# Fitting a helical minibinder to the DjlA N-terminal domain

The target is a co-chaperone DjlA N-terminal domain-containing protein from Pseudomonadota: MTESRDYLEMSFRSIECFANDGKLDAKELGKIIAIAEKDGEIDQNEVRVLRSIVAKIKPAEVDDAMKAKLAALSKKIEGISG

The starting design is a 69-residue minibinder with three helices: GMKKKEIQKKLRKTAKRLRKALKKIDKNGEGEKEFKDLFKEFIELTKKLGGENASFADIFEDLLAIIES

Structure prediction before any mutation:
Amino acid sequence: MTESRDYLEMSFRSIECFANDGKLDAKELGKIIAIAEKDGEIDQNEVRVLRSIVAKIKPAEVDDAMKAKLAALSKKIEGISG
Amino acid sequence: GMKKKEIQKKLRKTAKRLRKALKKIDKNGEGEKEFKDLFKEFIELTKKLGGENASFADIFEDLLAIIES
Repeated sequence: MTESRDYLEMSFRSIECFANDGKLDAKELGKIIAIAEKDGEIDQNEVRVLRSIVAKIKPAEVDDAMKAKLAALSKKIEGISG
Repeated sequence: GMKKKEIQKKLRKTAKRLRKALKKIDKNGEGEKEFKDLFKEFIELTKKLGGENASFADIFEDLLAIIES
């Protein structure tokens, strides 16, 4: 099965955020989600990457904009295996 | 090099190499081993930065497991 390489780009972009200032904000999370949605549907590898990123976000770094992004993302990937 | 500034510089260089390796994979399907090797190097550098990066290293190890599966 030929897999989309978007999950590699998502992984790389998250790396750049952390290398730059050590945190991931709502703006950067939005860019990562946009990569996942580029082809219309979020596939299983992309869901695994997104869940891994979300699971590691520190509660102290979550503002209201990030809470909204996380809630919307959780809904989008809720029924997807990965 | 154990200085934080030096590690951050190497992280940025490794990120550039990761970007180039990803483009090579997309272009002609080659370079997955190089990408994986650079990713492992990036994880090592992140661990060397220390405390504030421990949870980020966990993310990157999860991502590597996905890439290698």

The site is largely helical. Target residues L8, F12, I15 and F18 form a hydrophobic strip, with V49 and I53 alongside and the charged R5, R48 and K56 around the edges. Binder helices 1 and 2 lie along the strip, while helix 3 spans both it and the target segment from N45 to K56.

All structures and effects here are predicted, not measured, and real binding may differ. Each mutant is built on the best design so far and compared with it. Residues belong to the binder unless assigned to the target.

## Helix 3 and the hydrophobic strip

I59L+I66E is predicted to be helpful, and both mutations are carried forward. Position 59 moves from target I53 and K56 to V49 as the binder shifts. Farther along helix 3, I66 lay against target Y7, N45, R48 and V49, whereas glutamate forms a salt bridge with that arginine. Either the leucine's shape or the charge pair could account for the gain.

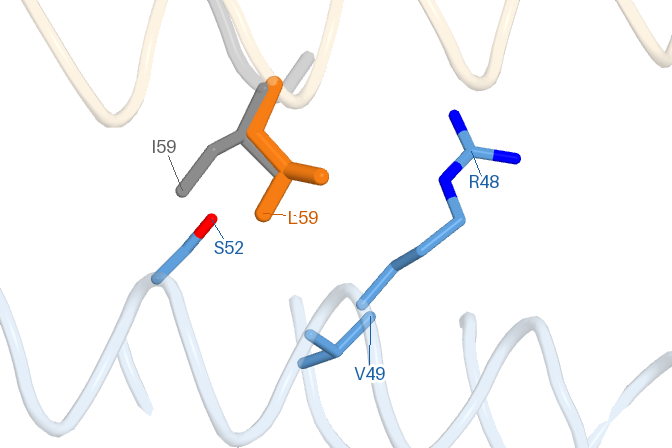
I59L near target R48, V49 and S52, with the old binder overlaid on the new pose, the old side chain gray, the new one orange and target residues blue. Here and below, any dashes link polar atoms that lie close in one sampled model; only those that persist from model to model count as bonds in the text.

With R12H+F35I, computed binding goes down. R12 in helix 1 had hydrogen-bonded to target N20, and F35 in helix 2 had covered target L8 and F12. Both replacements have less reach and may fall short of these partners, but the mutant cannot be placed reliably, so its contacts are unknown.

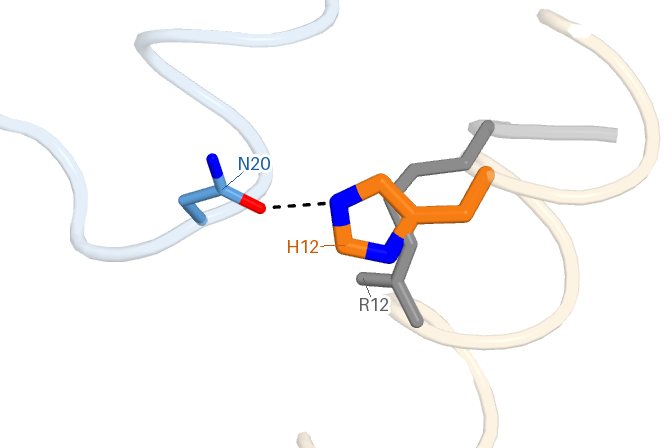
R12H beside target N20.

F56K+L63I is expected to be a weaker binder. The F56 ring had nestled among target I15, F18, S52, I53 and K56, while L63 touched target Y7. No dependable binding arrangement emerges for the mutant. Putting a charge in a largely nonpolar hollow is a plausible cost, although the altered branching at 63 may also matter.

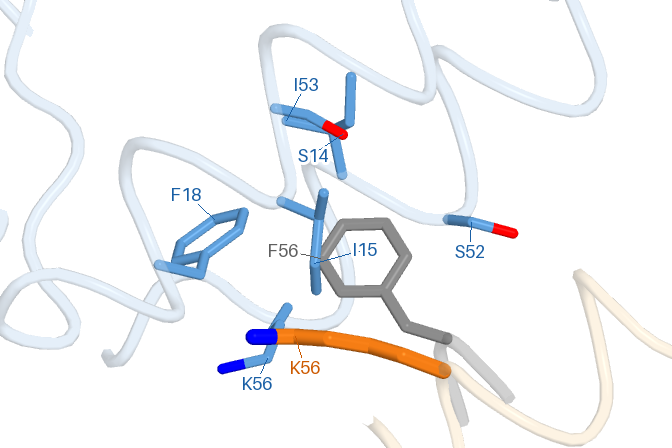
F56K, overlaid on the earlier design's pose, among target I15, F18, I53 and K56.

N53Y sends computed binding up sharply and joins the best design so far. The asparagine in helix 3 offered a hydrogen bond to target K56. Tyrosine lies against target I15, F18 and K56 and hydrogen-bonds to the backbone of F18 and A19. Its advantage probably comes from combining a broad ring with a polar tip. Helix 1 also engages further, with L11 reaching target I15 and R12 bonding to the target backbone at A19.

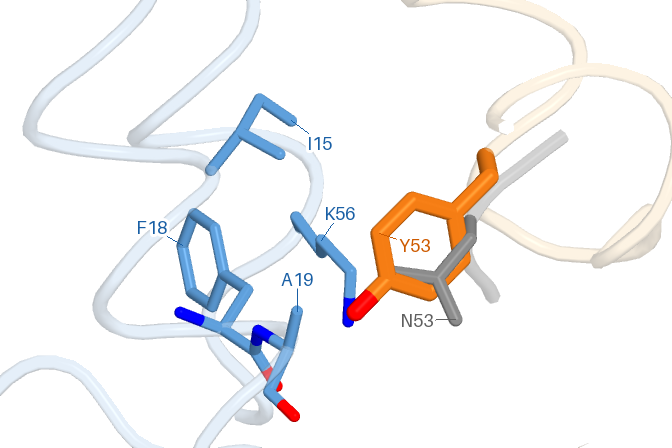
N53Y with target I15, F18, A19 and K56.

## The central aromatics and the end of helix 3

F42V+F56Y is predicted to be harmful here. The smaller valine in helix 2 keeps target I15 but lets go of F12. Y56 stays on target F18, turns toward K23, L24 and I57, and hydrogen-bonds to the L24 backbone. The binder shifts, and Q8, L11 and R12 lose interactions with target I15 or A19, which may outweigh the new bond.

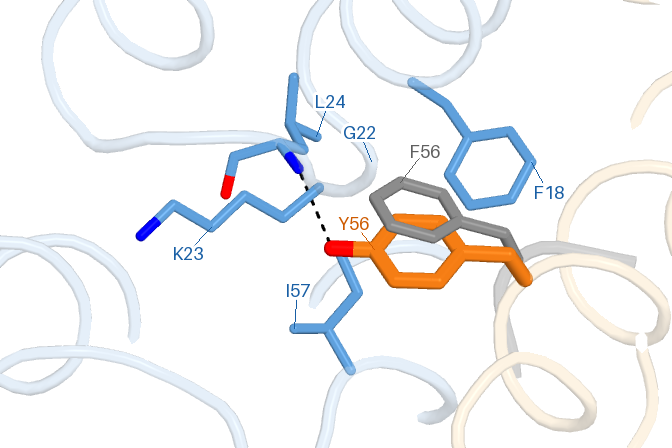
F56Y near target F18, K23, L24 and I57, with the old binder overlaid on the new pose.

E66I leaves computed binding about the same, so glutamate stays for now. A hydrogen bond to target N45 and the salt bridge to R48 give way to nonpolar contact with target Y7, N45, R48 and V49, and the binder repositions. This edge seems to accept either charge pairing or hydrophobic cover.

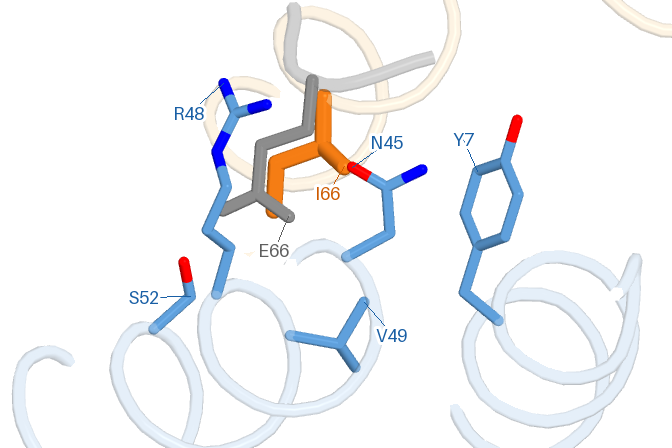
E66I among target Y7, N45, R48 and V49, with the old binder superimposed on the new pose.

L18H+L59K is expected to be a much weaker binder. L18 had rested on target F12, and L59 on target R48 and V49. The mutant's placement is uncertain. Both mutations make a hydrophobic contact more polar, and lysine could also be repelled by the target's arginine, but their separate costs are unknown.

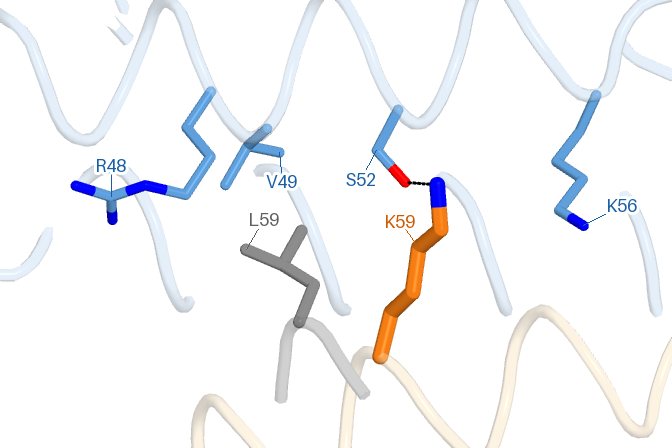
L59K near target R48, V49, S52 and K56.

Computed binding drops with F60L+I67Y. Leucine at 60 retains target I15 but loses S11, which the ring had reached. I67 sat against target L8, whereas tyrosine only grazes target R5, Y7 and L8. The salt bridge from R19 to target E9 also disappears. A looser fit at either helix 3 position could explain the decline.

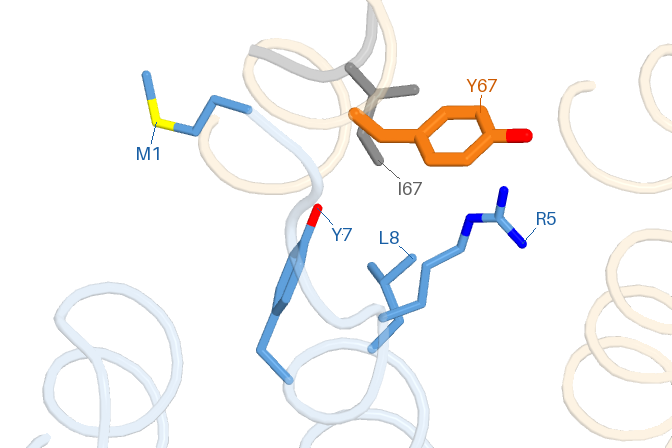
I67Y beside target M1, R5, Y7 and L8.

R12N+F42W is predicted to be very harmful. R12 had touched target A19 and N20 and bonded to the A19 backbone, while F42 met target F12 and I15. Asparagine may be too short, or tryptophan too bulky. Without a trustworthy model of this complex, both remain conjectures.

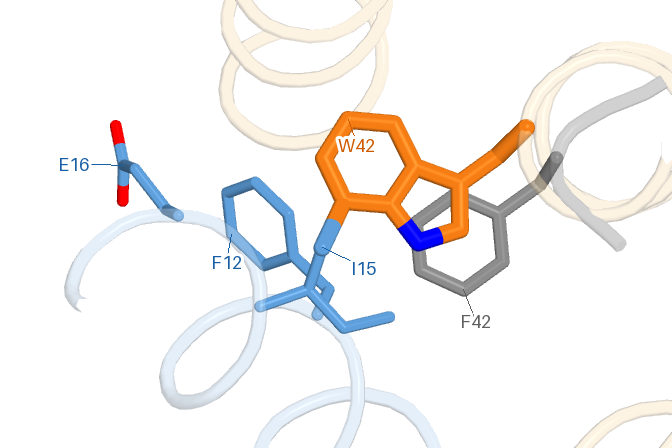
F42W with target F12, I15 and E16.

## Around target R5 and K56

D26M+E66I is expected to be a stronger binder and becomes the best design so far. D26 had no stable partner, but methionine lies against target R5, whose long side chain offers nonpolar surface as well as charge. I66 meets target Y7, R48 and V49, and the binder shifts, bringing F39 onto target S11 and I15. Since E66I alone made little difference to the same parent, D26M probably supplies the gain, perhaps in cooperation with it.

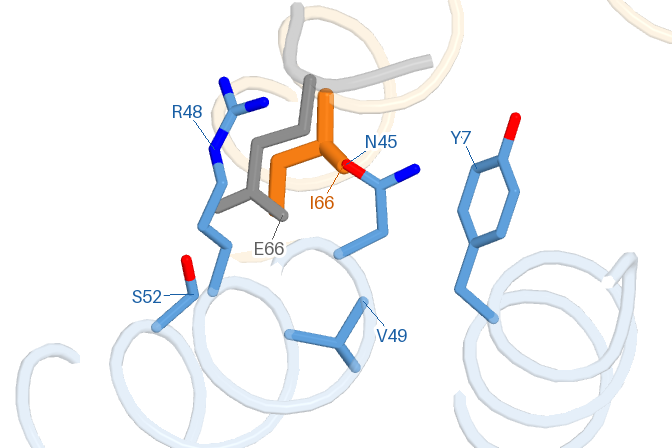
E66I near target Y7, R48 and V49, with the old binder aligned to the new pose.

D58K lowers computed binding. Aspartate lay beside target K56, whereas lysine finds no lasting contact, and D62 also slips off target S52. The likely reason is electrostatic: a negative charge next to a target lysine has become a positive one.

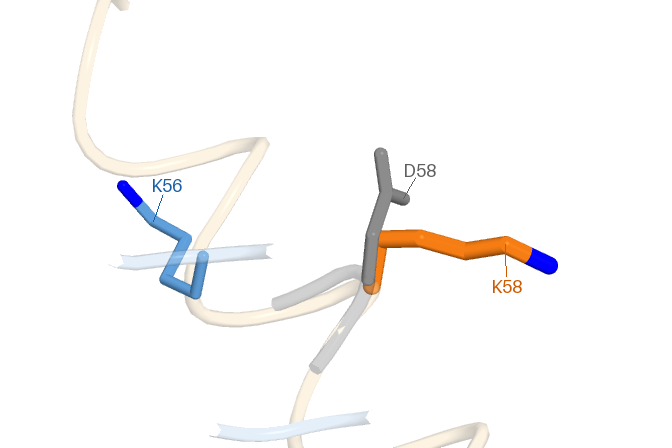
D58K next to target K56.

For L59I, computed binding falls steeply. Leucine touched target S52, I53 and K56. Isoleucine exchanges target S52 for I57, and neighboring D58 loses target K56. These modest changes hardly explain so large an effect. Isoleucine branches closer to the backbone and may fit the helix less comfortably, a reminder that equal size and hydrophobicity do not make residues interchangeable.

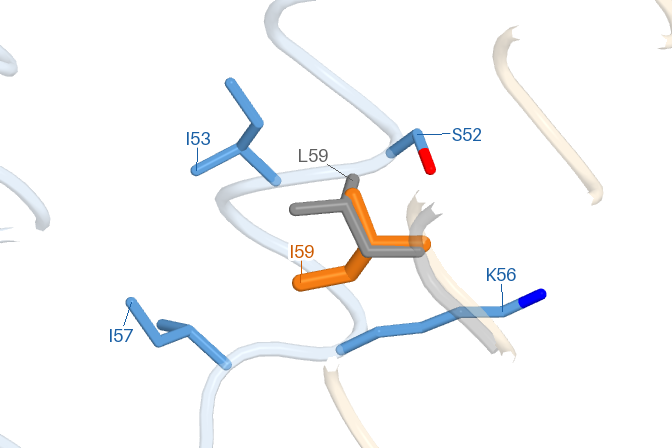
L59I among target S52, I53, K56 and I57.

F56D+D58K is predicted to be harmful. Aspartate at 56 gains a salt bridge to target K56 but gives up the ring's contacts with target F18, K23 and L24. Position 58 disengages, and D62 loses its own bridge to that target lysine, so one charge pair merely replaces another. D58K is already unfavorable alone, leaving the share due to F56D unclear.

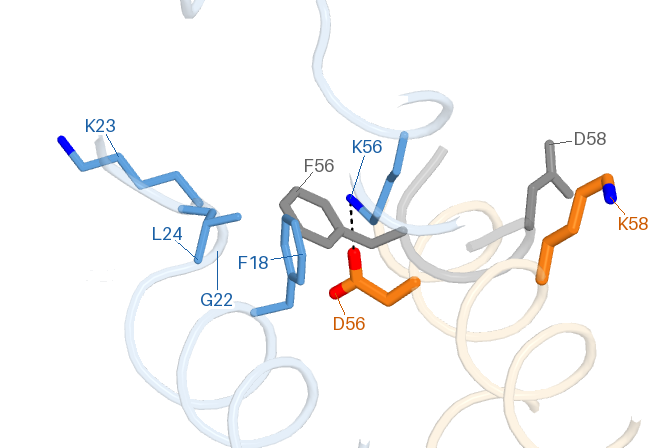
F56D+D58K with target F18, K23, L24 and K56.

A much weaker binder is expected from A15V+D58K. A15 only skimmed target F12, I15 and A19, while valine makes firmer contact with F12. Position 58 again loses its partner, and R12, L49 and F56 part from target A19, F18 and L24, respectively. The decline exceeds that of D58K alone, suggesting that extra bulk at 15 props the surfaces apart.

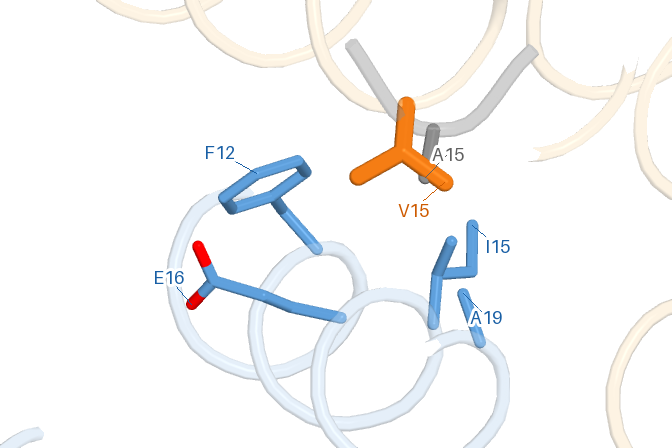
A15V facing target F12, I15, E16 and A19.

Computed binding goes down with I25E+I67M. I25 had hydrogen-bonded to target R5 through its backbone, and glutamate now forms a salt bridge there. Methionine at 67 touches target L8, as isoleucine did, and F35 gains target L8 and F12. These reasonable-looking contacts do not explain the loss.

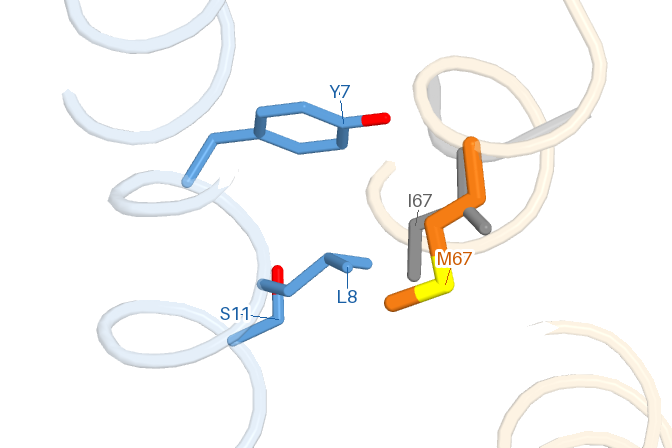
I67M beside target Y7, L8 and S11.

## Target I15, F18 and the adjoining loop

F42Y+I66Q is predicted to be strongly harmful. F42 spanned target I15, F18 and A19, but tyrosine keeps only I15. Glutamine at 66 leaves target Y7 while hydrogen-bonding to target S52 and the V49 backbone. Position 66 tolerated polar glutamate earlier, so the added hydroxyl at 42 is a reasonable suspect, though neither mutation is tested alone.

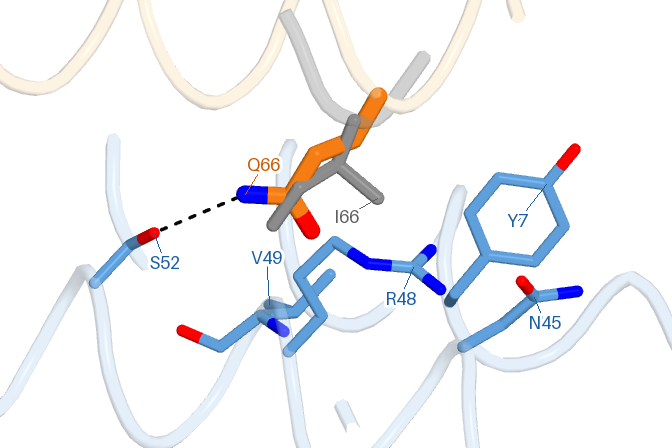
I66Q among target Y7, R48, V49 and S52.

F42V+F56Y, applied to the current best design, makes computed binding go up, and both mutations are kept. Valine touches only target I15, which L18 now reaches too. Y56 preserves the ring's contacts with target F18, K23 and L24 and adds a hydrogen bond to the L24 backbone. The same pair was unfavorable before D26M+E66I. This time F56 already faces the target loop, so the hydroxyl can presumably find its partner without moving the binder.

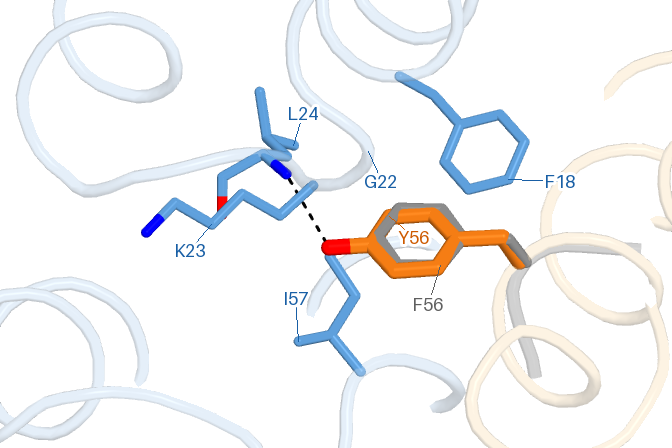
F56Y with target F18, G22, K23 and L24.

L11I+I43V is predicted to be harmless but brings no clear gain, and it is not kept. Position 11 trades target F18 for A19, position 43 has no persistent target contact in either form, and D62 loses target S52. Both positions appear to tolerate these conservative hydrophobic replacements.

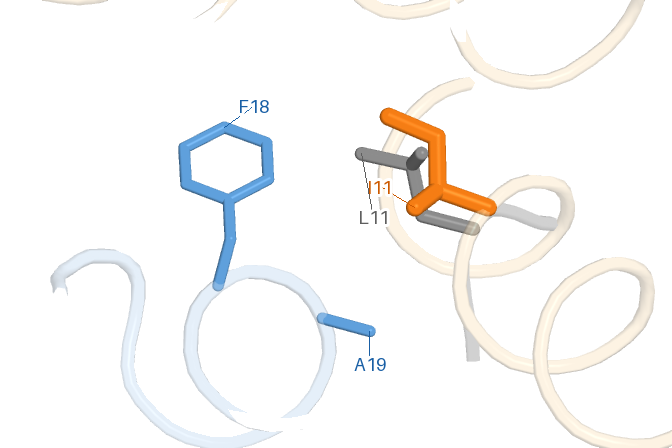
L11I near target F18 and A19.

## The whole interface

The best design overall carries D26M+F42V+N53Y+F56Y+I59L, with position 66 back at its starting isoleucine. Its interface is modelled with confidence, and it is expected to be a much stronger binder than the starting design.

Its sequence is: GMKKKEIQKKLRKTAKRLRKALKKIMKNGEGEKEFKDLFKEVIELTKKLGGEYASYADLFEDLLAIIES

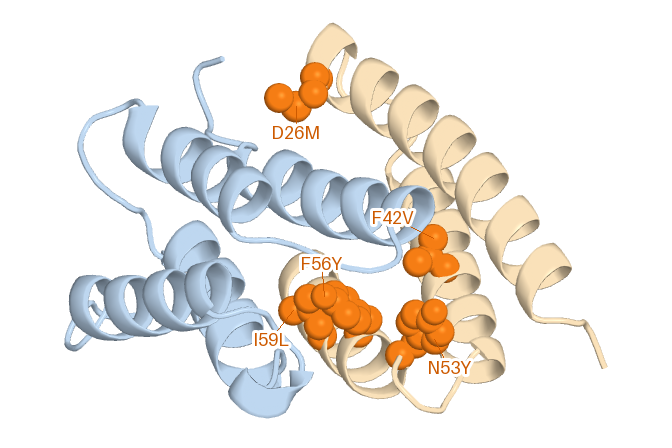
The final complex, with the target pale blue, the binder pale orange and side chains that differ from the start shown as orange spheres.

The predictions favor continuous nonpolar cover over target L8, F12, I15 and F18, supplied by L18, L22, F39, F60 and I67. They favor tyrosine at 53 beside target F18, and leucine over isoleucine at 59 against target I53 and K56. These two choices have the clearest support from single mutations. Position 56 suits an aromatic ring, and tyrosine there, paired with valine at 42, is favored when the ring already faces the target loop at L24.

At the edges, the predictions favor acidic residues at 58 and 62 near target K56, methionine at 26 against target R5, and a small residue at 15. Position 66 accepts isoleucine or, where tested, glutamate. They argue against lysine at 58 and, less certainly because the evidence comes from paired mutations, against rings larger than phenylalanine at 42 and polar or charged replacements for the hydrophobic side chains at 18, 56 and 59.